# A nanobody against the YCII-related domain-containing protein

The target is the YCII-related domain-containing protein from Agaricomycetes.

Target sequence: MSAASTADCAPKKHLFMVYAPDKTEEGTLARRLAVREQHLAASKPRHESGLTRVGGMFTTPEGVTSPDAPKHMLGSLMIYEAESIEQVKEIIENDIYYTSGVWDPARMVIAPFFTGHPI

Starting nanobody: QVQLQESGGGLVQAGGSLRLSCAAAGRTSSIGLMGWFRQAPGKEREFVGTMYWSDRRTYYADSVKGRFIISRDNAKNTVYLQMNSLKPEDTAVYYCAAEVITGGTPSGYDYWGQGTQVTVSS

Co-folded model of the target and the binder:
């Protein structure tokens, strides 16, 4: 029995993008900063396993105007390699940024992602 | 690559004030965020507040907003936590922490001080 036969039985995985902007109400950035350590710790195993192919935060355009420009966080962007969109939704809905009211569910986008280049 | 040391803790009566200092050494030009955290006995470490290094914008936990003020010395690599209207609930070991500027994977606060005890008596 070859290793190729075993690999052919593995569940197919797909890429999914998540655009997770933060709520715009006053106090949201303070709330993000208050729970950020917990969020990063929970995210680290998914980065290490390769489930999270891309993960980070996005900022105002000011964030790239110099090497020491402040990185004022506006939300998160992720690309997951997962078996289903339901798996991705479960990850997102259990994230402390979701449960503590940092991310804005009304503006969030979760969708299959197809790229012409490896990531 | 960054070393942090807190000082200024002590015993103070409720309603009083105390100022903590956090001295930073090493590669301090790479600091992006400076945060203050605290941990009471038997409780998890909790966020107190943070300051963006370059523009000095500050953000605070609701429990301390309006009472605590984070600032930095322009000429020194020192960050302060001014604590006013202190309550017994503010009793904890206070830590400063730094996140450095990086182009890679987000890491959070990577450098922590040893902590300084603040005790607020009723």
């Amino acid at each position: 029995m070859s290793a190729a036969s075993t690999a052919d039985c593995a569940p197919k995985k797909h890429l999914f993008m998540v655009y997770a902007p933060d709520k715009t109400e006053e106090g949201t950035l303070a709330r993000r900063l208050a729970v950020r350590e917990q969020h990063l710790a929970a995210s680290k195993p998914r980065h290490e396993s390769g489930l999270t192919r891309v993960g980070g935060m996005f900022t105002t355009p000011e964030g790239v105007t110099s090497p020491d420009a402040p990185k004022h966080m506006l939300g998160s962007l992720m690309i997951y390699e997962a078996e289903s969109i339901e798996q991705v939704k479960e990850i997102i809905e259990n994230d402390i940024y979701y449960t503590s009211g940092v991310w804005d569910p009304a503006r969030m986008v979760i969708a299959p992602f197809f790229t012409g280049h490896p990531i | 690559q960054v070393q942090l040391q807190e000082s200024g803790g002590g015993l103070v009566q409720a309603g009083g004030s105390l100022r903590l200092s956090c001295a930073a050494a090493g590669r301090t030009s790479s600091i992006g965020l400076m945060g203050w955290f605290r941990q009471a006995p038997g409780k998890e470490r909790e966020f107190v507040g943070t300051m963006y290094w370059s523009d000095r914008r500050t953000y605070y936990a609701d429990s301390v907003k309006g009472r605590f003020i984070i600032s930095r010395d322009n000429a020194k690599n020192t960050v302060y936590l001014q604590m006013n209207s202190l309550k017994p609930e503010d009793t904890a070991v206070y830590y400063c922490a730094a996140e450095v500027i990086t182009g890679g994977t987000p890491s959070g606060y990577d450098y922590w001080g040893q902590g300084t005890q603040v005790t607020v008596s009723s």

Everything here about structure or binding was computed from predicted complexes and their interfaces; none of it has been measured. Residues are numbered sequentially along each chain.

## The tip of CDR2 and the middle of CDR3

Round 1 started from the nanobody above, which was the first working design, meaning the best design so far. It combined Asp55Gly + Glu99Lys + Pro106Glu. Asp55, in CDR2, packed against the target's Pro70 and hydrogen-bonded to His72, though it also sat near the like-charged Glu62. Glu99, in CDR3, formed a salt bridge with the target's Arg36. Pro106, further along CDR3, only grazed Leu40.

Binding with Asp55Gly + Glu99Lys + Pro106Glu was predicted to worsen by a large margin, and the working design was kept. The model no longer placed the variant with confidence, so no new contacts can be read. A likely contributor is charge: Lys99 would put a positive group where an acid had faced Arg36.

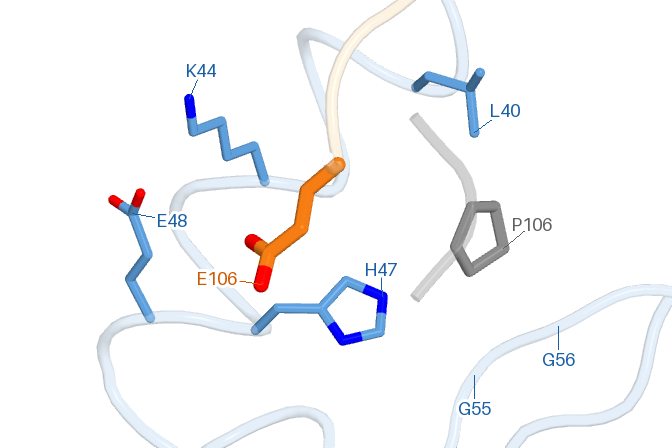
Pro106Glu laid onto the earlier design's pose, with the old side chain in gray, the new one in orange and target residues, including Leu40, Lys44 and His47, in blue. These views use one predicted model apiece and draw its polar contacts as dashes; the text counts only contacts that most of the models share.

Round 2 tried Tyr52Glu + Ser107Leu. Tyr52, in CDR2, lay against the target's Pro70, Lys71 and His72, and its side chain hydrogen-bonded to the backbone of Lys71. Ser107, in CDR3, made only slight contact with Leu40.

What was modeled in this case was Tyr52Glu + Ser107Leu, and it appeared to impair binding to the target severely. The working design stayed as it was. Glu52 kept only light contact with the same three residues, and its hydrogen bond was gone. Leu107 touched Leu40 no more firmly than serine had, while the binder's Arg57 gained a hydrogen bond to His72. The loss of the broad aromatic side chain at position 52 probably mattered.

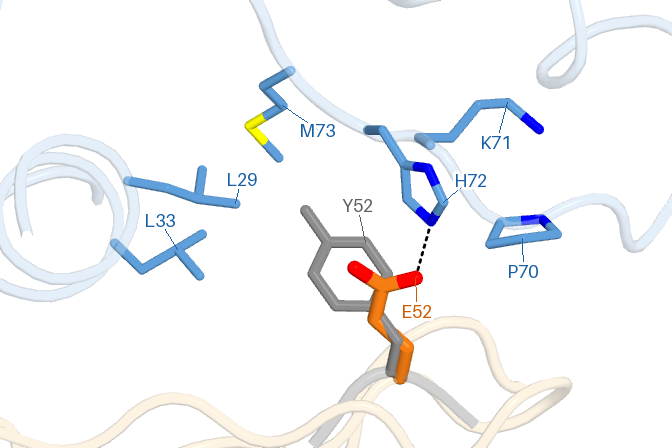
Tyr52Glu beside the target's Pro70, Lys71 and His72.

Round 3 tried Thr50Ser + Ser54Glu + Ser107Arg. Thr50, in CDR2, packed on the target's Leu33. Ser54, at the tip of the same loop, used its side chain to hydrogen-bond to the backbone of Asp68. Ser107 was still at the fringe, near Leu40.

The Thr50Ser + Ser54Glu + Ser107Arg variant was predicted to bind the target less avidly than the working design, which therefore carried on. Ser50 touched Leu33 more weakly, and Arg107 stayed marginal. Glu54 packed on Pro70 but came close to Asp68, so repulsion between two negative charges is a plausible part of the loss.

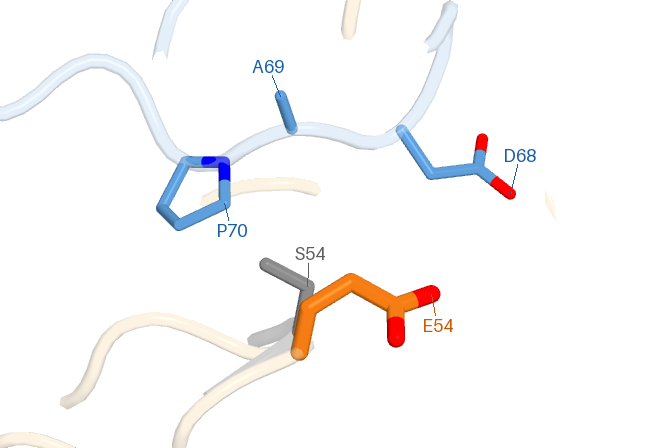
Ser54Glu near the target's Asp68 and Pro70.

## CDR1 and the loop from Lys71 to Met73

Round 4 tried Gly32Trp + Ser54Gly + Arg57Lys. Gly32, in CDR1, had no steady contact with the target. Ser54 still held its hydrogen bond to the backbone of Asp68, and Arg57, in CDR2, packed on His72.

Binding with Gly32Trp + Ser54Gly + Arg57Lys was predicted to improve, and this variant became the working design. Trp32 packed on the target's Met57, Lys71 and Met73. Gly54 merely brushed Asp68, and Lys57 still packed on His72. Elsewhere, Tyr52 gained a hydrogen bond to the backbone of Met73, and Ile101 in CDR3 now packed on Lys71. The large aromatic surface of Trp32 is a reasonable explanation, but the three substitutions were not separated.

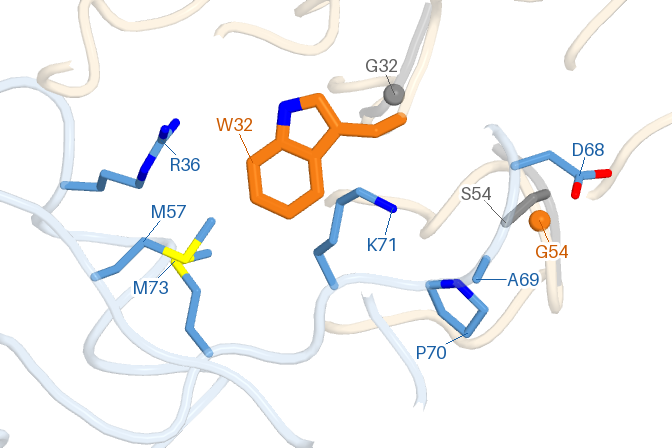
Gly32Trp and Ser54Gly, with the target's Met57, Asp68, Lys71 and Met73.

Round 5 tried Leu33Ile + Asp55Asn. The binder's Leu33, in CDR1, lay lightly against the target's own Leu33 and Arg36. Asp55 packed on Pro70 and hydrogen-bonded to His72.

What was modeled here was Leu33Ile + Asp55Asn, and it appeared to impair binding to the target by a wide margin. The working design did not change. Asn55 nevertheless kept both of the aspartate's contacts, and Ile33 still grazed the target's Leu33. Tyr52 lost its hydrogen bond to the backbone of Met73, but these modest changes do not account for so large a drop.

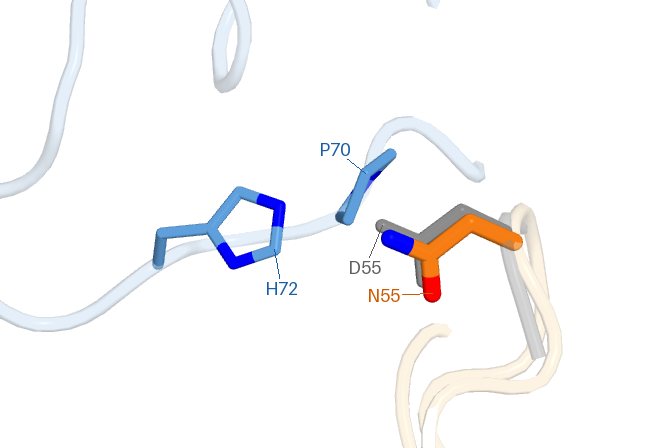
Asp55Asn beside the target's Pro70 and His72.

Round 6 tried Trp32Gln + Asp55Thr. Trp32 covered Met57, Lys71 and Met73 on the target, while Asp55 held Pro70 and His72.

The Trp32Gln + Asp55Thr variant was judged likely to bind the target less avidly than the working design, which was retained. Gln32 packed on Lys71 and hydrogen-bonded to its backbone, but no longer reached Met57 or Met73. Thr55 had no steady contact. Pro106 gained contact with Lys71, and Tyr52 lost its hydrogen bond at Met73. A smaller, polar side chain at position 32 probably covered the two methionines less well, though the change at 55 may have contributed.

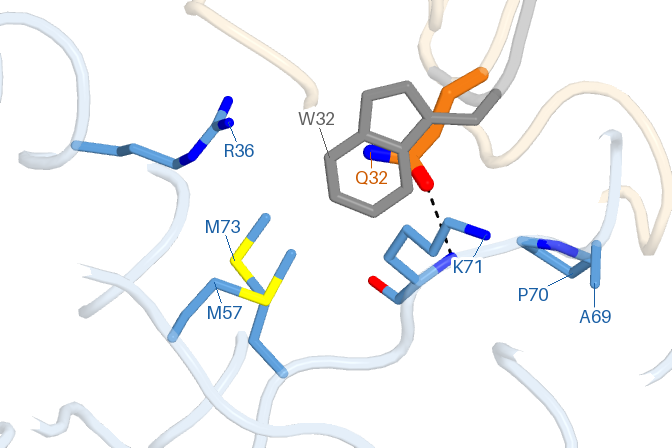
Trp32Gln, with the target's Met57, Lys71 and Met73.

Round 7 tried Thr50Met + Pro106Trp. Thr50 packed on the target's Leu33. Pro106, which in the working design had come to rest on Met57, was the other residue replaced.

Binding with Thr50Met + Pro106Trp was predicted to worsen, so the working design remained in place. Met50 still packed on Leu33, but Trp106 settled on Lys44 and His47 instead of Met57. The framework residue Phe37 also lost its contact with Glu37 on the target. Trading a nonpolar neighbor for more polar ones may have cost something at position 106.

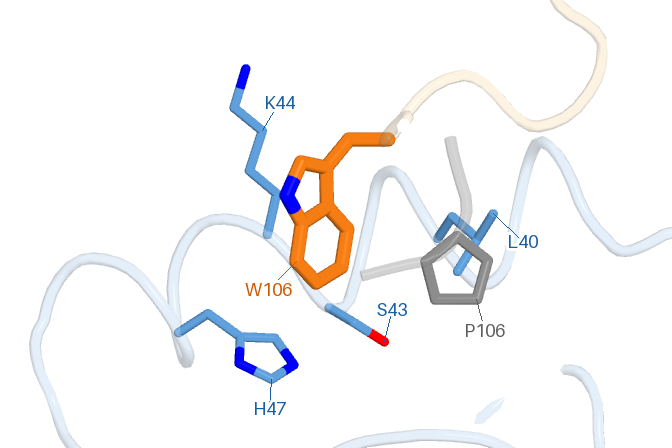
Pro106Trp in its new pose with the old binder laid over it, near the target's Lys44 and His47.

Round 8 tried Trp32Lys + Tyr52Gln. Trp32 covered Met57, Lys71 and Met73. Tyr52 packed on Leu29, Pro70, Lys71 and His72, and hydrogen-bonded to the backbones of Lys71 and Met73.

What was modeled this time was Trp32Lys + Tyr52Gln, and it appeared to impair binding to the target drastically. The working design was left alone. Neither new side chain could be placed reliably, so the model offers no replacement contacts. Both substitutions removed aromatic surface, and Lys32 would also have brought a positive charge toward Lys71; either could have contributed.

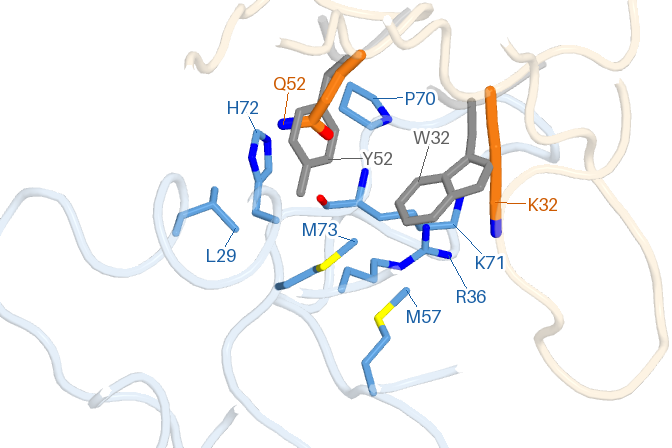
Trp32Lys and Tyr52Gln, with the target's Met57, Lys71, His72 and Met73.

## CDR2 on the Leu29–Leu33 helix, and CDR3 by Met57

Round 9 tried Tyr59Pro + Ile101Val. Tyr59, at the end of CDR2, packed on the target's Leu29, Ala30 and Leu33, a nonpolar stretch of helix. Ile101, in CDR3, packed on Lys71.

The Tyr59Pro + Ile101Val variant was predicted to bind the target far less avidly than the working design, which stood. Pro59 still touched the same three helix residues, and Val101 still packed on Lys71. Tyr52, however, lost its hydrogen bonds to the backbones of both Lys71 and Met73. Proline also offers less surface than tyrosine, which may have weakened the fit to the helix.

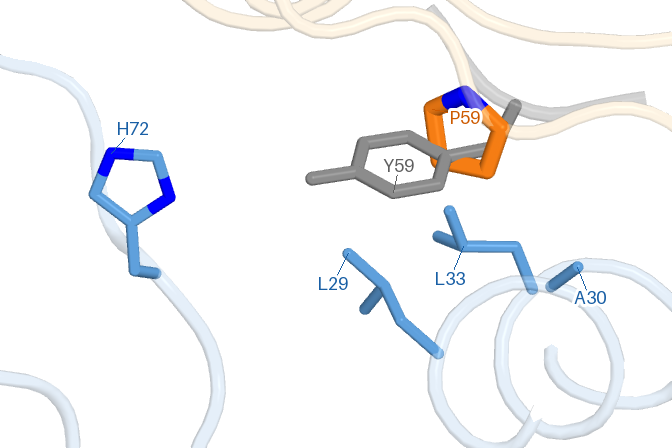
Tyr59Pro against the target's Leu29, Ala30 and Leu33.

Round 10 tried Arg56Gly + Pro106Phe. Arg56, in CDR2, had no steady contact with the target. Pro106 packed on Met57.

Binding with Arg56Gly + Pro106Phe was predicted to improve, and this variant became the new working design. Phe106 packed on Leu40, Gly56 and Met57, a wider footprint than proline had. Gly56 of the binder, like the arginine before it, touched nothing steadily. The added aromatic surface beside Leu40 and Met57 is the likelier source of the gain, but the pair was not tested separately.

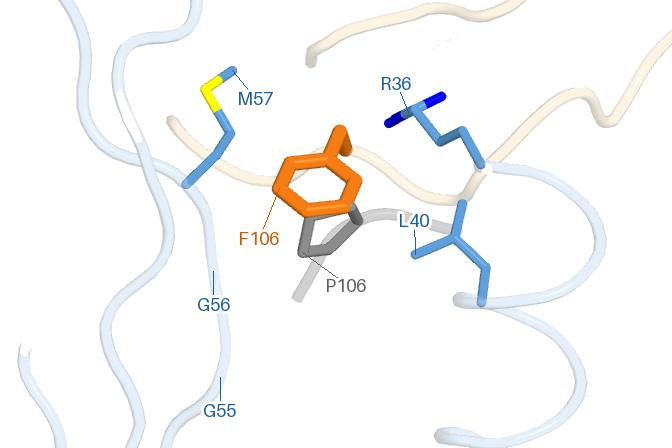
Pro106Phe with the target's Leu40, Gly56 and Met57.

Round 11 tried Tyr52Leu + Phe106Tyr. Tyr52 now packed on Leu29, Lys71 and His72, with hydrogen bonds to the backbones of Lys71 and Met73. Phe106 covered Leu40, Gly56 and Met57.

What was modeled was Tyr52Leu + Phe106Tyr, and it appeared to leave binding to the target about unchanged. It was not carried forward. Leu52 kept its packing on Lys71 and His72 but lost both hydrogen bonds. Tyr106 gave up Leu40, stayed on Gly56 and Met57, and gained a hydrogen bond to the backbone of Met57. Losses at one position may have been offset by the gain at the other.

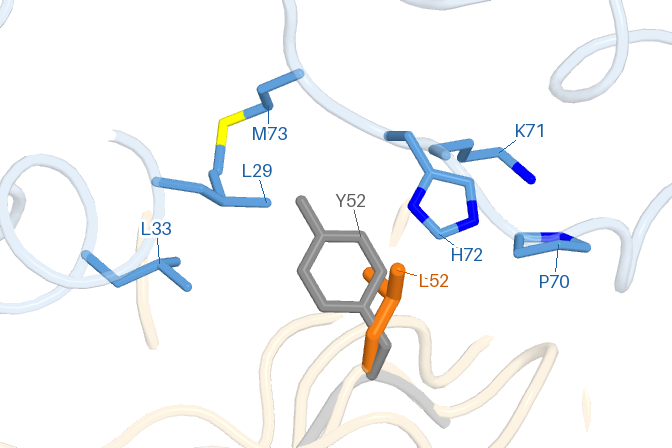
Tyr52Leu beside the target's Leu29, Lys71, His72 and Met73.

## CDR1 and CDR2 side by side

Round 12 tried Leu33Gln + Asp55Glu. The binder's Leu33 made light contact with the target's Leu33 and Arg36. Asp55 packed on Pro70 and hydrogen-bonded to His72.

The Leu33Gln + Asp55Glu variant was predicted to bind the target about as well as the working design, which was kept. Gln33 made the same light contacts. Glu55 preserved those of the aspartate, although it lay close to the like-charged Glu62. Tyr52 shifted from Leu29 to Leu33 and Pro70 and lost its hydrogen bond at Met73, while the backbone of the binder's Gly54 bonded to that of Asp68. Keeping the acid at position 55 probably helped to preserve its contacts.

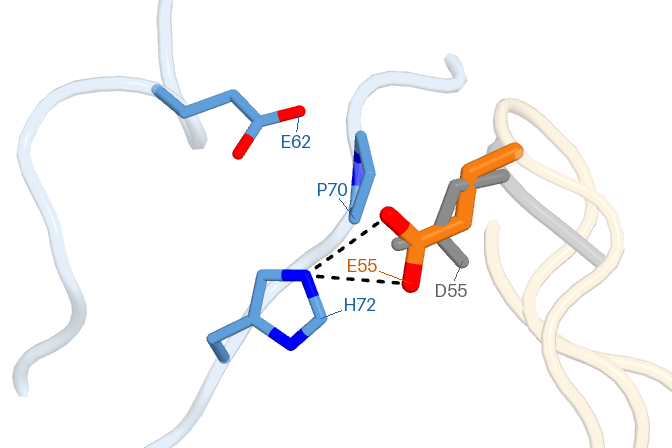
Asp55Glu near the target's Glu62, Pro70 and His72.

Round 13 tried Thr50Arg + Tyr52Asn. Thr50 packed on the target's Leu33. Tyr52 lay on Leu29, Lys71 and His72, with its two backbone hydrogen bonds.

Binding with Thr50Arg + Tyr52Asn was predicted to worsen greatly, and the working design was not replaced. The binding pose became too uncertain to interpret. Arg50 would place a charge beside nonpolar Leu33, and Asn52 would offer much less surface than tyrosine; the round cannot say which mattered more.

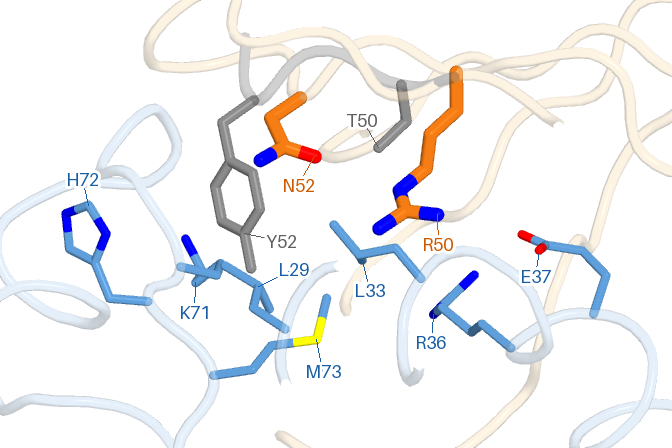
Thr50Arg and Tyr52Asn, with the target's Leu33, Lys71 and His72.

Round 14 tried Leu33Phe + Tyr52Pro. The binder's Leu33 had only light contacts with the target's Leu33 and Arg36, whereas Tyr52 made the same broad contacts as before.

What was modeled was Leu33Phe + Tyr52Pro, and it appeared to impair binding to the target heavily. The working design held its place. Phe33 packed on the target's Leu33 and Met73, more than leucine had managed. Pro52, though, only skimmed Leu33, and Asp55 lost its hydrogen bond to His72. The contacts lost around position 52 probably outweighed those gained at 33.

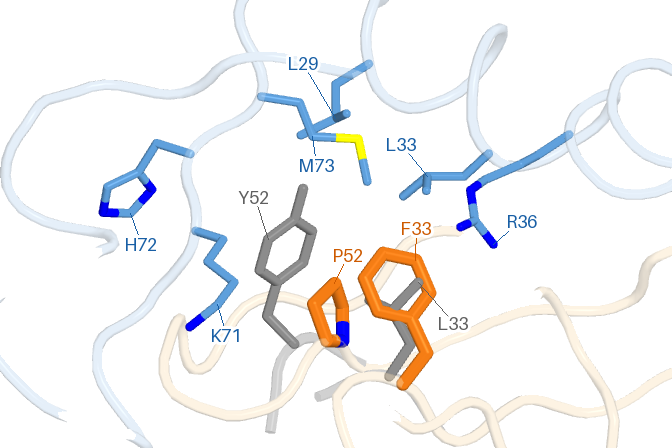
Leu33Phe and Tyr52Pro, with the target's Leu33, Lys71, His72 and Met73.

## CDR3 and Arg36

Round 15 tried Glu99Asp + Gly104Asn. Glu99 formed a salt bridge with the target's Arg36. Gly104, also in CDR3, had no steady contact.

The Glu99Asp + Gly104Asn variant was predicted to bind the target more avidly than the working design, and took its place. Asp99 kept the salt bridge, and Asn104 still touched nothing steadily. Trp32 now also packed on Arg36, and the binder's Leu33 settled more firmly on the target's Leu33. Tyr52 lost its contact with Leu29 and its hydrogen bond at Met73. The shorter acid may have let the neighboring side chains pack closer, but that is only a guess.

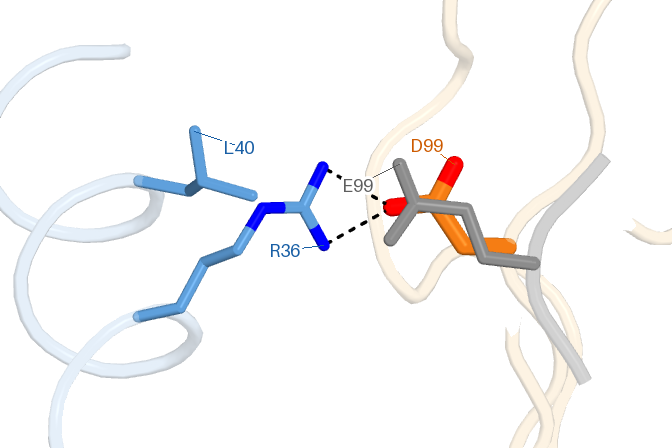
Glu99Asp facing the target's Arg36, with Leu40 nearby.

Round 16 tried Asp55Thr + Asp99Met + Gly108Pro. Asp55 now packed on Pro70 alone, Asp99 paired with Arg36, and Gly108, in CDR3, brushed Arg36 and Leu40.

Binding with Asp55Thr + Asp99Met + Gly108Pro was predicted to worsen by a large margin, and the working design survived. Thr55 still packed on Pro70, Met99 packed on Leu33 and Arg36, and Pro108 barely reached Leu40. New salt bridges linked the binder's Lys65 to Glu26 and its Asp110 to Arg36. Phe47 gained Ala30, while Trp32 lost Arg36, Phe37 lost Glu37 and Tyr59 lost Ala30. Losing the acid at position 99 is a likely part of the cost, even with Asp110 pairing with Arg36 instead.

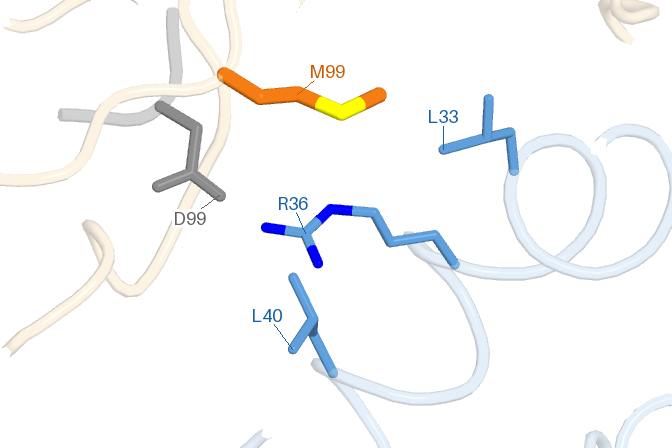
Asp99Met by the target's Leu33 and Arg36.

Round 17 tried Asp99Gln + Ile101Tyr + Tyr109Gly. Asp99 paired with Arg36, Ile101 packed on Lys71, and Tyr109, near the end of CDR3, packed on Glu37.

What was modeled was Asp99Gln + Ile101Tyr + Tyr109Gly, and it appeared to impair binding to the target. The working design was retained. Gln99 only grazed Arg36, Tyr101 packed on Pro67 and Lys71, and Gly109 had no steady contact. The whole pose shifted: Trp32 moved from Arg36 to Asp68, Phe47 gained Ala30 and Tyr52 regained Leu29, but the binder's Leu33 lost the target's Leu33 and Phe37 lost Glu37. Uncharged glutamine cannot form the salt bridge, which probably contributed.

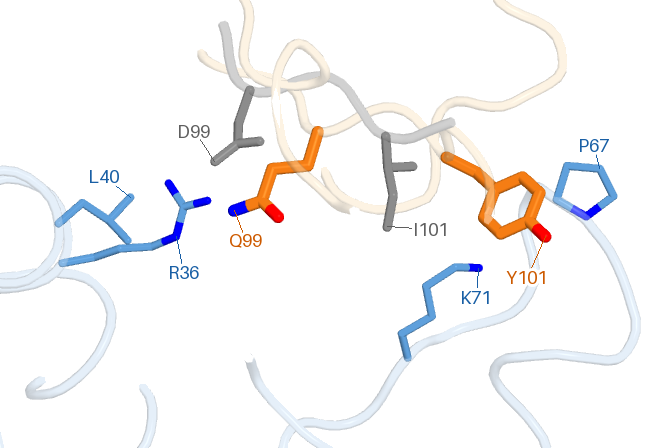
Asp99Gln and Ile101Tyr, with the target's Arg36, Pro67 and Lys71.

Round 18 tried Tyr59Arg + Asp99Leu + Phe106Ile. Tyr59 covered Leu29, Ala30 and Leu33, Asp99 paired with Arg36, and Phe106 lay on Leu40, Gly56 and Met57.

The Tyr59Arg + Asp99Leu + Phe106Ile variant was predicted to bind the target far less avidly than the working design, which was left unchanged. No dependable pose emerged. The substitutions would have put a charge against a nonpolar helix, removed the partner of Arg36 and taken away an aromatic ring, and their effects cannot be told apart.

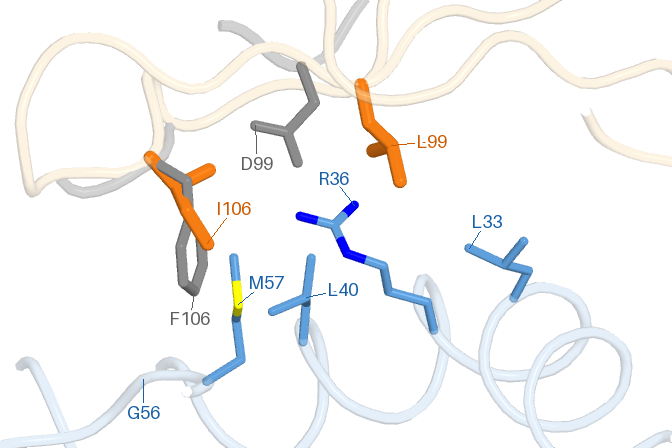
Asp99Leu and Phe106Ile, with the target's Arg36, Leu40 and Met57.

## The final design

The best design overall was the one adopted in round 15. It carried Gly32Trp + Ser54Gly + Arg56Gly + Arg57Lys + Glu99Asp + Gly104Asn + Pro106Phe, and its predicted binding was far better than that of the starting nanobody.

Final nanobody: QVQLQESGGGLVQAGGSLRLSCAAAGRTSSIWLMGWFRQAPGKEREFVGTMYWGDGKTYYADSVKGRFIISRDNAKNTVYLQMNSLKPEDTAVYYCAADVITGNTFSGYDYWGQGTQVTVSS

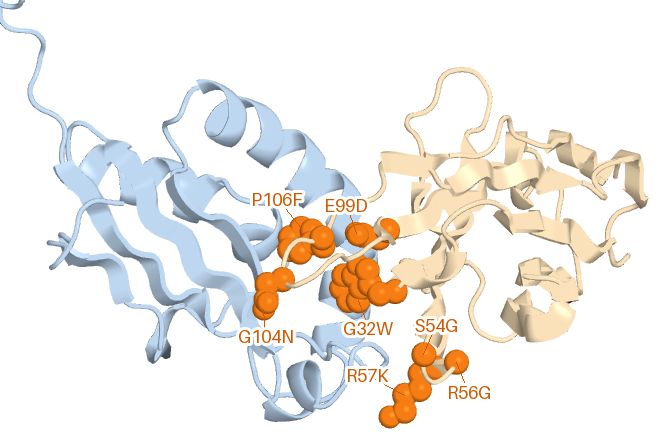
The whole final complex, with the target in pale blue, the binder in pale orange and the side chains that differ from the start as orange spheres.

## What this target wants from a binder

The predictions favor an acid at binder position 99, facing the target's Arg36. Glutamate and aspartate both kept the salt bridge, while every variant with lysine, methionine, glutamine or leucine there fell back, always alongside other substitutions.

They also favor broad, largely nonpolar side chains over the rest of the site. Tryptophan at 32 suited Met57, Lys71 and Met73 better than glutamine or lysine appeared to. Phenylalanine at 106 suited Leu40 and Met57, and tyrosine seemed a workable alternative. Glutamate, tryptophan and isoleucine all appeared in weaker variants, so bulk alone was not enough. Tyrosine at 59 belonged on the Leu29–Leu33 helix, where proline and arginine came with large losses.

At 52, tyrosine was the safe choice beside Lys71 and His72. Leucine held up in one pairing, but glutamate, glutamine, asparagine and proline all came with large losses. At 50, threonine facing Leu33 was never bettered, and arginine looked especially risky. At 55, an acid near Pro70 and His72 looked sound, with glutamate tolerated.

What to avoid, on this evidence, is a negative charge at 54 near Asp68, a positive one at 99 near Arg36, and small or polar replacements for the large aromatics. Because substitutions were always made together, these remain preferences to test one at a time.